# Nanobody design against a bacterial winged helix DNA-binding domain-containing protein

Target sequence: MEIDKIIHEPARLRIMMILAGLEQADFKFLVTTLSLTRGNLSRHMEKLESAGYLKVKKSFKGKVPNTSYQLTQEGSKALAQYWENLDAVRRSGEPLINTDS

Starting nanobody, numbered sequentially like the target: QVQLVESGGGMVQPGGSLRLSCAASGFTITKYDMSWVRRAPGKGPEWVSVIYGYTGTASYADSVEGRFTISRDNAKNTLYLQMNSLKPEDTALYYCAREDFDDDSEKLYWGQGTQVTVSS

Co-folded model of the target and the binder:
Amino acid sequence: MEIDKIIHEPARLRIMMILAGLEQADFKFLVTTLSLTRGNLSRHMEKLESAGYLKVKKSFKGKVPNTSYQLTQEGSKALAQYWENLDAVRRSGEPLINTDS
Amino acid sequence: QVQLVESGGGMVQPGGSLRLSCAASGFTITKYDMSWVRRAPGKGPEWVSVIYGYTGTASYADSVEGRFTISRDNAKNTLYLQMNSLKPEDTALYYCAREDFDDDSEKLYWGQGTQVTVSS
């Protein structure tokens, strides 16, 4: 079973879960919610977009720049597959009551 | 000091092409996200395209996707925007911009812009 290395990172997993739940989030919200530096968050978002898991929309709210993010269909499918694969790894590591070791 | 100088604007007929250049000095463009932003007459700023410093991947506004291509020449520290199939709606002052991730203000550093006019 293969674990998606793009998703299997604490910050990137949290980012994808937030976007799955909220449908959309902007950069300021994610910085505050995840307590990451702006540079660190930006690098994680770049990795997720390069994997095809995010759509990035840059805009202005008045004169203030804004960046917002949404999961792509591919990202949503990859996250669902990630959880299935992770559950399989967890099940394979559970103690067997009747094991003679 | 950080300096961005745009060039390559001009007047062109619909369907035509232009290539904008942005010479950057005072920093290395591959270490920052670099963008093209445009301001049409009487309107607020609009993001056109971004190239991410870390990955080198690009993103585009829906209105220009498929027609515009952002790129960079790292040896010349220069950002480009190839604009094809130009429409009157693309008429604007085009700015090269660098995002600053070092403070909470979310400020952009911009050049003075280069005018693109698409008219029949």

All structures and binding effects here are computed rather than measured, so they may be mistaken.

## The CDR2 loop

Problem: Does swapping binder glycine 53 to lysine improve recognition of the target?

Solution: Yes, predicted recognition improves. The starting nanobody has no reliable placement, whereas this design settles with Lys53 grazing target Glu46. Opposite charges may help, or replacing flexible glycine may steady the loop. The swap is kept.

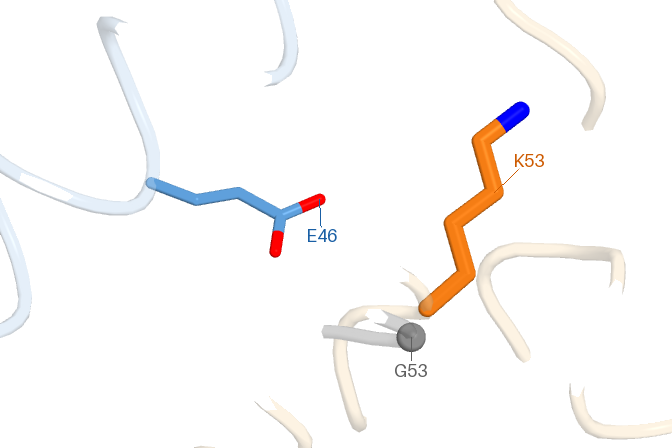
Glycine 53 to lysine beside target Glu46, with the old side chain gray, the new one orange and the target blue. Each close-up shows one of several predicted models, with close polar atoms joined by dashes; a bond that most other predictions lack is treated as absent in the text.

Problem: Does swapping binder tyrosine 52 to glutamine and tyrosine 54 to aspartate improve binding, or is it a liability?

Solution: It's a large predicted liability against the best design so far. Both rings rested on target Glu46, and Tyr54 also lay against target Ser42 and Arg43. With smaller polar side chains, no dependable binding position remains.

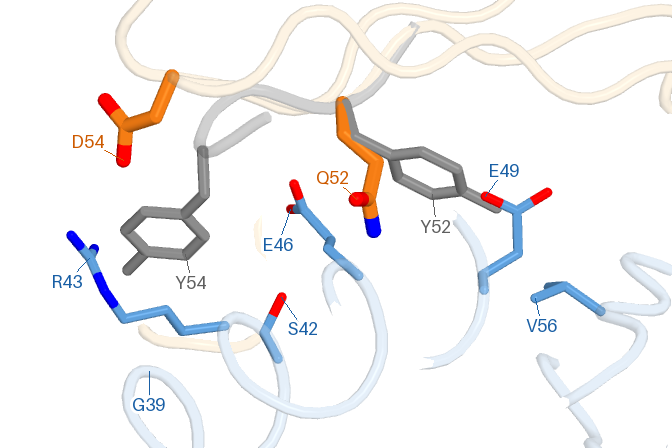
Tyrosine 52 to glutamine and tyrosine 54 to aspartate, overlaid on the earlier pose near target Ser42, Arg43 and Glu46.

Problem: Any binding penalty from binder serine 59 to leucine?

Solution: None is predicted, and no bonus either. Serine only brushed target Glu49 and Val56, while leucine fits against target Val56 and Lys58. Losing the salt bridge from binder Asp62 to target Lys55 may offset that gain. Neutral swaps, like harmful ones, are dropped.

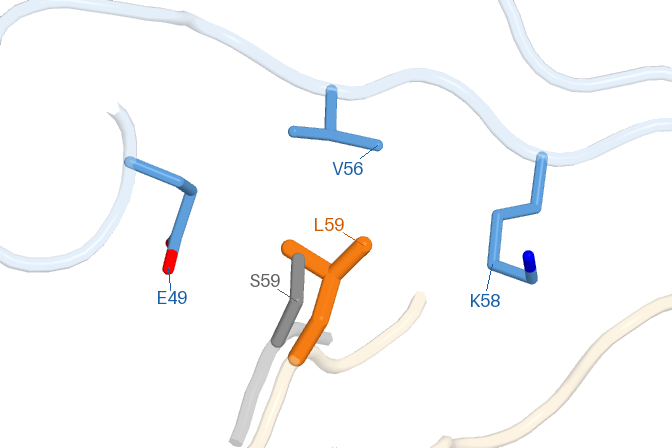
Serine 59 to leucine near target Glu49, Val56 and Lys58.

Problem: Is the effect of binder valine 50 to isoleucine plus tyrosine 54 to serine on affinity positive, negative, or null?

Solution: Negative, as modelled. Val50 leaned on target Lys58 and Tyr54 on the target helix, and the design now lacks a convincing fit. Either added bulk or the missing ring could be responsible.

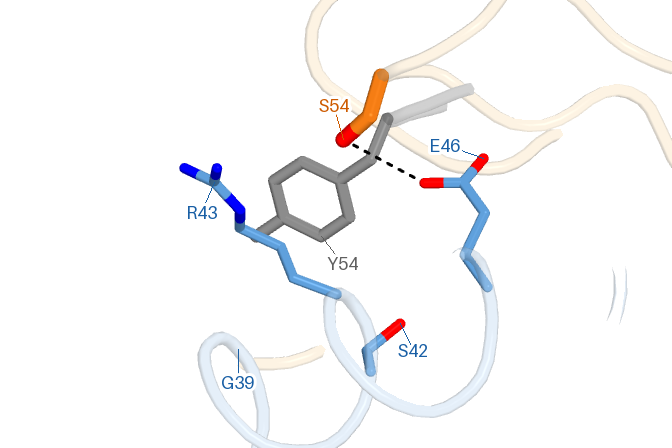
Tyrosine 54 to serine near target Ser42, Arg43 and Glu46.

Problem: Briefly: binder tyrosine 54 to glycine, aspartate 104 to lysine, and binding?

Solution: The pair impairs predicted binding. Glycine strips away the ring, lysine reverses a charge that paired with target Arg38, and the placement becomes uncertain.

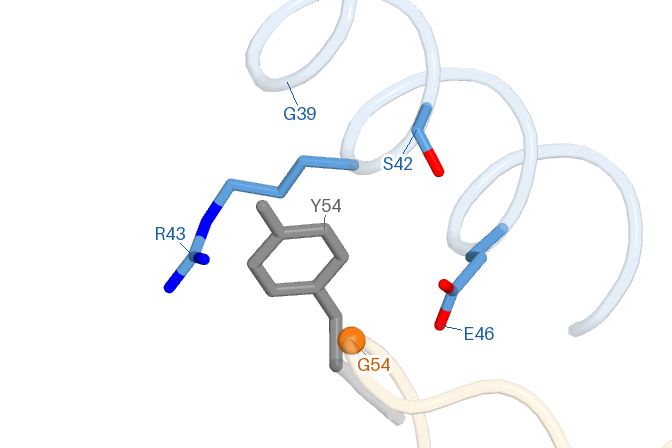
Tyrosine 54 to glycine, overlaid on the earlier pose near target Ser42, Arg43 and Glu46.

Problem: Does binder alanine 58 to lysine confer improved recognition?

Solution: No; predicted recognition is essentially unaffected. Alanine skimmed target Glu49, and lysine finds no lasting partner despite its complementary charge. Elsewhere, binder Glu106 gains a salt bridge to target Arg38 while binder Asp62 loses its own to target Lys55.

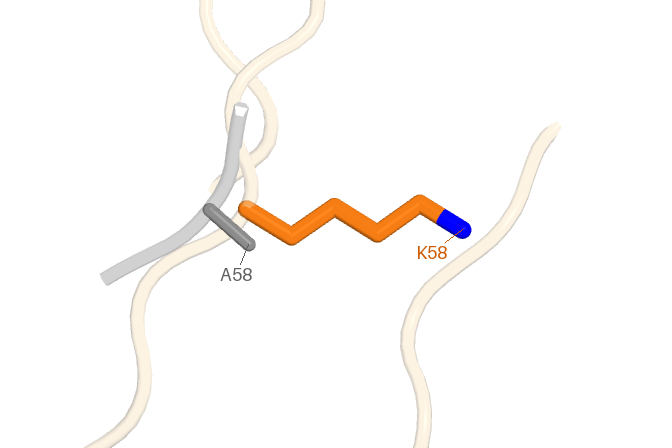
Alanine 58 to lysine, with no target residue near enough to draw.

Problem: Do binder tyrosine 52 to serine and threonine 57 to serine improve binding, or are they a liability?

Solution: They're a predicted liability. Tyr52 covered target Glu46, and Thr57 lightly touched target Glu49 and Ser50. The design no longer docks reliably, perhaps because the serines fill too little space.

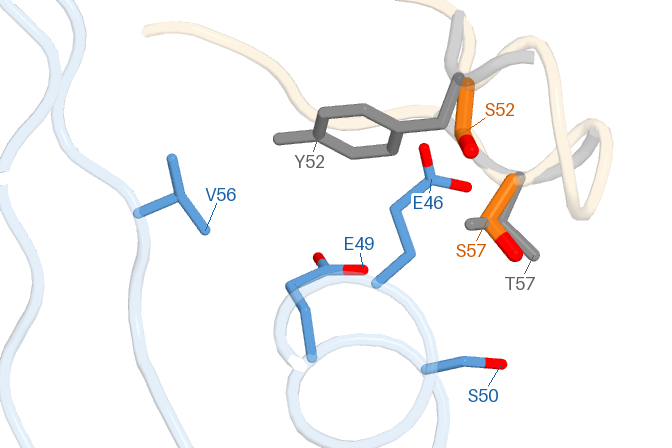
Tyrosine 52 and threonine 57 to serine, overlaid on the earlier pose near target Glu46, Glu49 and Ser50.

Problem: Any binding penalty from binder tyrosine 54 to aspartate alone?

Solution: Yes, a predicted penalty. Tyr54 lay across target Ser42, Arg43 and Glu46, with a backbone hydrogen bond to the last; aspartate leaves no clear binding position. Repulsion from that glutamate may contribute, but designs with uncharged serine or glycine also suffer, suggesting that the ring matters.

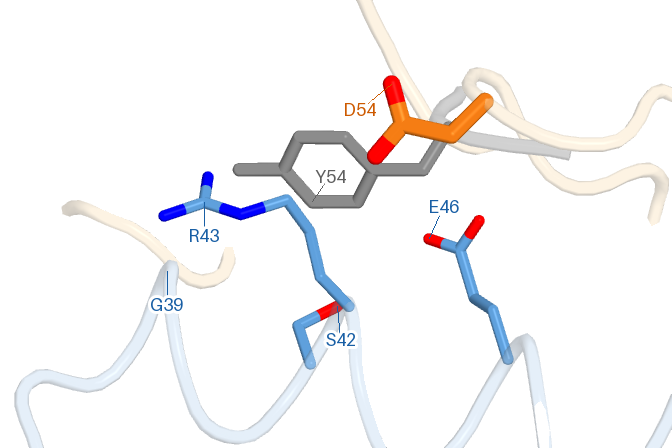
Tyrosine 54 to aspartate near target Ser42, Arg43 and Glu46.

Problem: Is the effect of binder tyrosine 52 to asparagine positive, negative, or null?

Solution: Negative for computed affinity. Asparagine hydrogen-bonds to target Glu49 but gives up packing against target Glu46. Binder Tyr54 also loses its backbone bond to that residue and its contact with target Ser42, so the ring at 52 probably supports its neighbour.

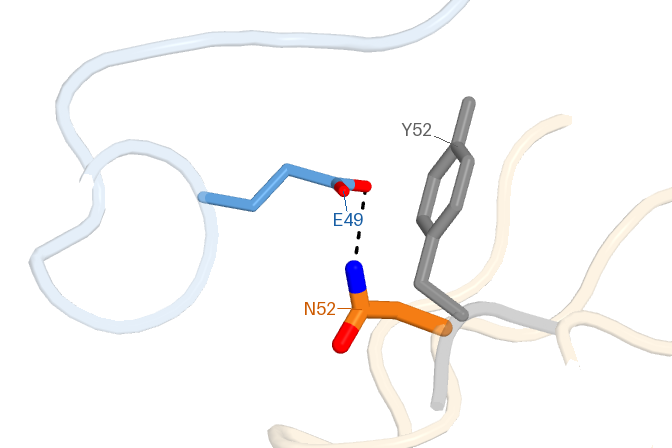
Tyrosine 52 to asparagine near target Glu49, with the old binder overlaid on the new pose.

## Across the three CDR loops

Problem: Briefly: binder glutamate 106 to tyrosine and binding?

Solution: No appreciable effect is predicted. This CDR3 position trades packing and a salt bridge with target Lys28 for packing against target Arg38, apparently an even exchange.

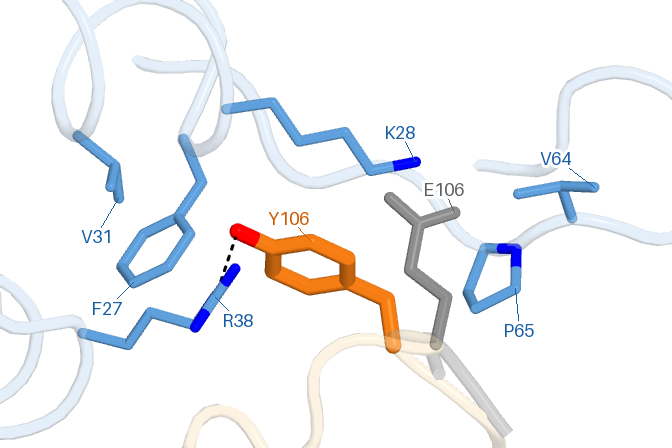
Glutamate 106 to tyrosine near target Lys28 and Arg38.

Problem: Does binder aspartate 33 to glycine confer improved recognition?

Solution: No; modelled recognition stays about level. The swap removes a CDR1 negative charge close to target Glu46, and binder Asp104 gains a backbone hydrogen bond to target Arg38. Both look helpful, so the contacts leave this result unexplained.

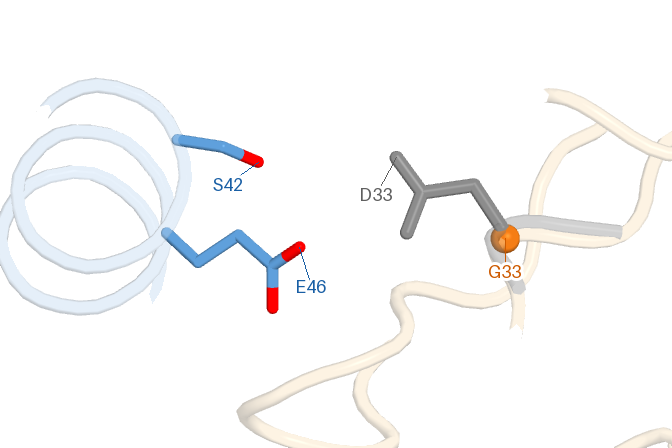
Aspartate 33 to glycine near target Ser42 and Glu46.

Problem: Do binder threonine 30 to serine and tyrosine 54 to arginine improve binding, or are they a liability?

Solution: They're a liability in the prediction. Thr30, in CDR1, had no stable contact, so suspicion falls on losing Tyr54. Arginine could in principle pair with target Glu46, yet the design finds no settled fit.

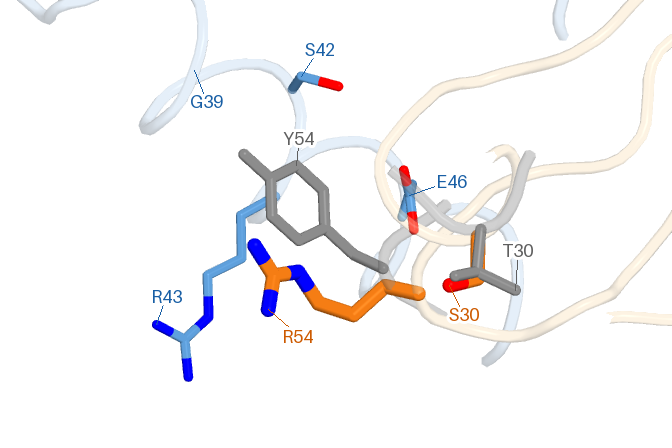
Threonine 30 to serine and tyrosine 54 to arginine, with target Ser42, Arg43 and Glu46.

Problem: Any binding penalty from binder threonine 55 to serine plus phenylalanine 101 to isoleucine?

Solution: None; it's a predicted bonus, and both swaps are kept. Ser55 retains threonine's hydrogen bonds to target Glu46 without its packing. In CDR3, Phe101 touched target Phe27 and Thr67; Ile101 meets target Phe27 and Ser42 and makes a backbone hydrogen bond to target Arg38.

Binder Tyr52 now bonds to target Glu49, while binder Tyr54 reaches target Gly39 but loses its backbone bond. Smaller side chains may let the loops settle better, though neither swap is tested alone.

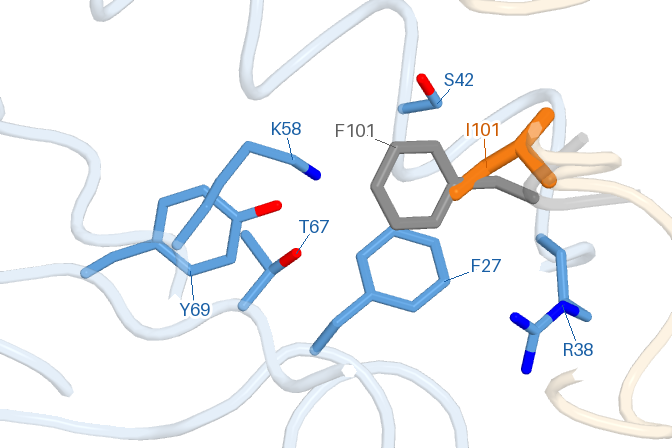
Phenylalanine 101 to isoleucine near target Phe27, Arg38, Ser42 and Thr67.

Problem: Is the effect of binder threonine 57 to histidine plus aspartate 102 to glutamine positive, negative, or null?

Solution: Negative for expected affinity. Thr57 grazed target Ser50, whereas histidine rests on target Glu49. Gln102 replaces a hydrogen bond to the backbone of target Gly39 with simple packing. Binder Tyr54 slips off target Gly39 and Ser42, suggesting that the larger residues disturb the fit.

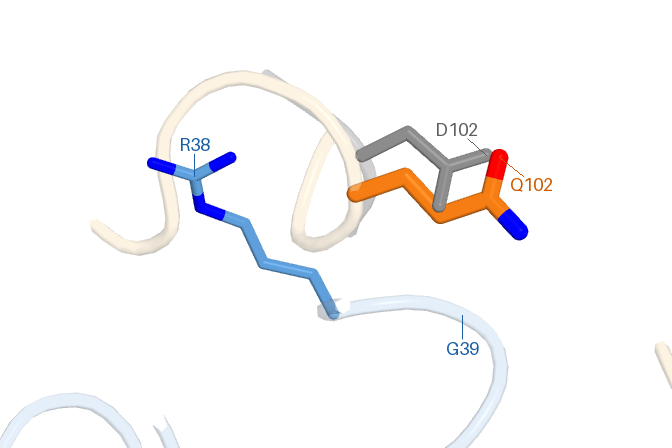
Aspartate 102 to glutamine near target Arg38 and Gly39.

Problem: Briefly: binder isoleucine 101 to tyrosine, glutamate 106 to leucine, and binding?

Solution: They impair modelled binding. Tyr101 lies against target Phe27 and Arg38 but lacks isoleucine's backbone bond. Leu106 reaches target Pro65 and Asn66, giving up the salt bridge to target Lys28. Binder Asp102 also loses its bond to target Gly39. The new packing seems unable to repay these polar losses.

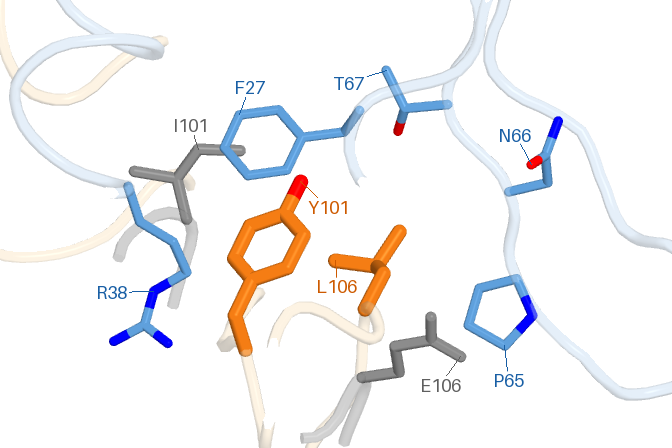
Isoleucine 101 to tyrosine and glutamate 106 to leucine near target Phe27, Arg38 and Pro65, with the old binder overlaid on the new pose.

Problem: Do binder lysine 53 to alanine and threonine 57 to serine confer improved recognition?

Solution: No, predicted recognition worsens sharply. Direct contacts don't explain it: neither residue at 53 holds the target, and position 57 still brushes target Ser50. The damage may be indirect, since binder Tyr54 leaves target Gly39 and Ser42, and binder Ser55 loses its backbone bond to target Glu46.

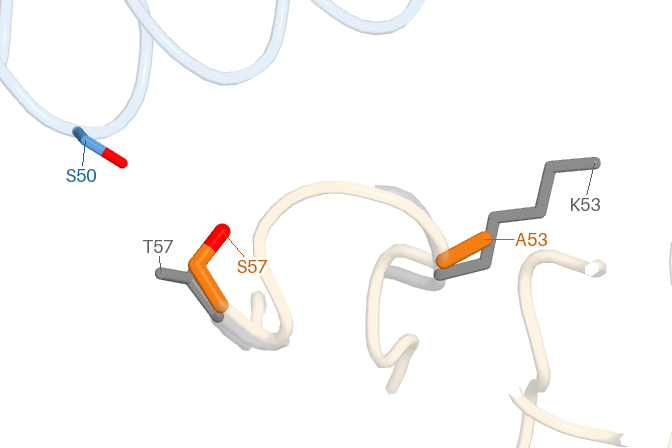
Lysine 53 to alanine and threonine 57 to serine, with target Ser50.

## The target's strands and neighbouring helices

Problem: Do binder tyrosine 52 to phenylalanine and serine 59 to tryptophan improve binding, or are they a liability?

Solution: They improve predicted binding, and both are kept. Each gives up a hydrogen bond to target Glu49. Phe52 keeps a ring on target Glu46 and adds target Val56, while Trp59 covers target Val56 and Lys58 and bonds to the valine's backbone.

Binder Trp47 gains a bond to the backbone of target Ser59, and binder Tyr54 regains its backbone bond. Together these gains seem to outweigh the losses, which include binder Val50's packing and binder Asp62's salt bridge.

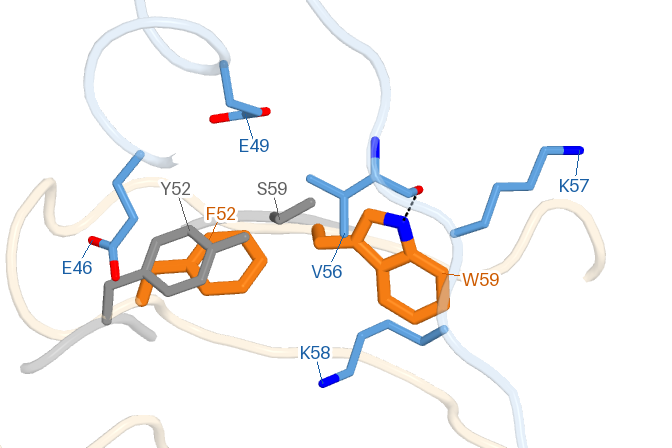
Tyrosine 52 to phenylalanine and serine 59 to tryptophan near target Glu46, Val56 and Lys58.

Problem: Any binding penalty from binder aspartate 104 to tyrosine plus glutamate 106 to tyrosine?

Solution: Yes, a computed penalty. Salt bridges to target Arg38 and Lys28 disappear; Tyr104 finds no lasting partner, and Tyr106 rests on target Pro65. Binder Ile101 and Asp102 lose hydrogen bonds too. Tyr106 alone was neutral in an earlier design, which tentatively points to position 104 or to losing both acids.

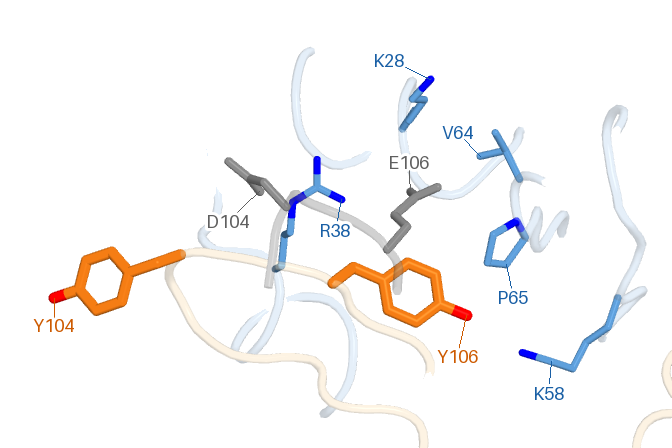
Aspartate 104 and glutamate 106 to tyrosine near target Lys28, Arg38 and Pro65.

Problem: Is the effect of binder threonine 57 to asparagine plus serine 105 to glutamate positive, negative, or null?

Solution: Positive for predicted affinity, and both are kept. Thr57 hydrogen-bonded to target Glu49; asparagine, whose amide can donate and accept, also bonds to target Ser50. Position 105 has no stable contact either way, and binder Ile101 leaves target Ser42. The added bond is a plausible cause, but Glu105 may contribute.

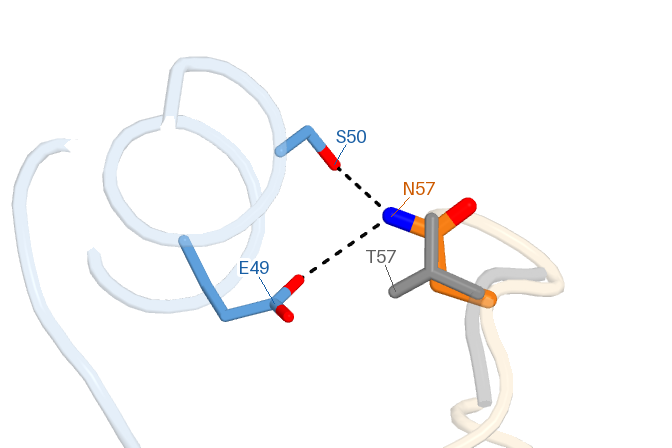
Threonine 57 to asparagine near target Glu49 and Ser50.

## The whole interface

That design is the best overall and is predicted to bind far better than the start. It carries Phe52, Lys53, Ser55, Asn57, Trp59, Ile101 and Glu105.

Final sequence: QVQLVESGGGMVQPGGSLRLSCAASGFTITKYDMSWVRRAPGKGPEWVSVIFKYSGNAWYADSVEGRFTISRDNAKNTLYLQMNSLKPEDTALYYCAREDIDDDEEKLYWGQGTQVTVSS

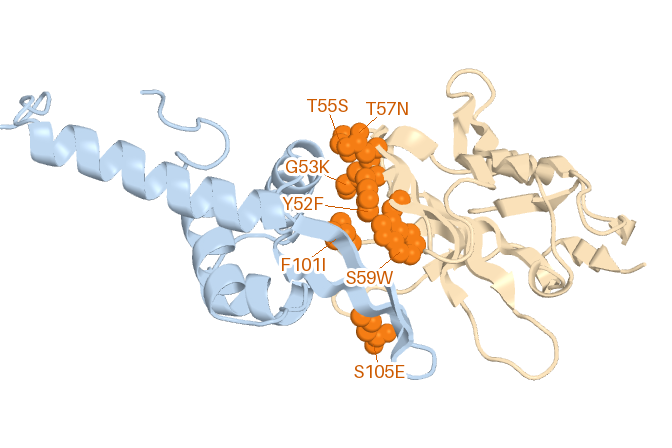
The final complex, with the target pale blue, the binder pale orange and side chains that differ from the start as orange spheres.

Along the target helix bearing Glu46, the predictions favor aromatic rings at binder positions 52 and 54, compact hydrogen-bonding residues at 55 and 57, and lysine at 53 despite its scant contact. Against the target's strands, they favor binder Trp59, alongside unchanged framework residues Val37, Pro45, Trp47 and Trp110, which surround target Phe60. In CDR3, they favor isoleucine at 101 against target Phe27 and acidic residues facing target Arg38 and Lys58.

They argue against replacing binder Tyr54, removing the ring at 52, or trading several of CDR3's polar contacts for packing. Many of these preferences come from paired swaps, so individual contributions remain uncertain.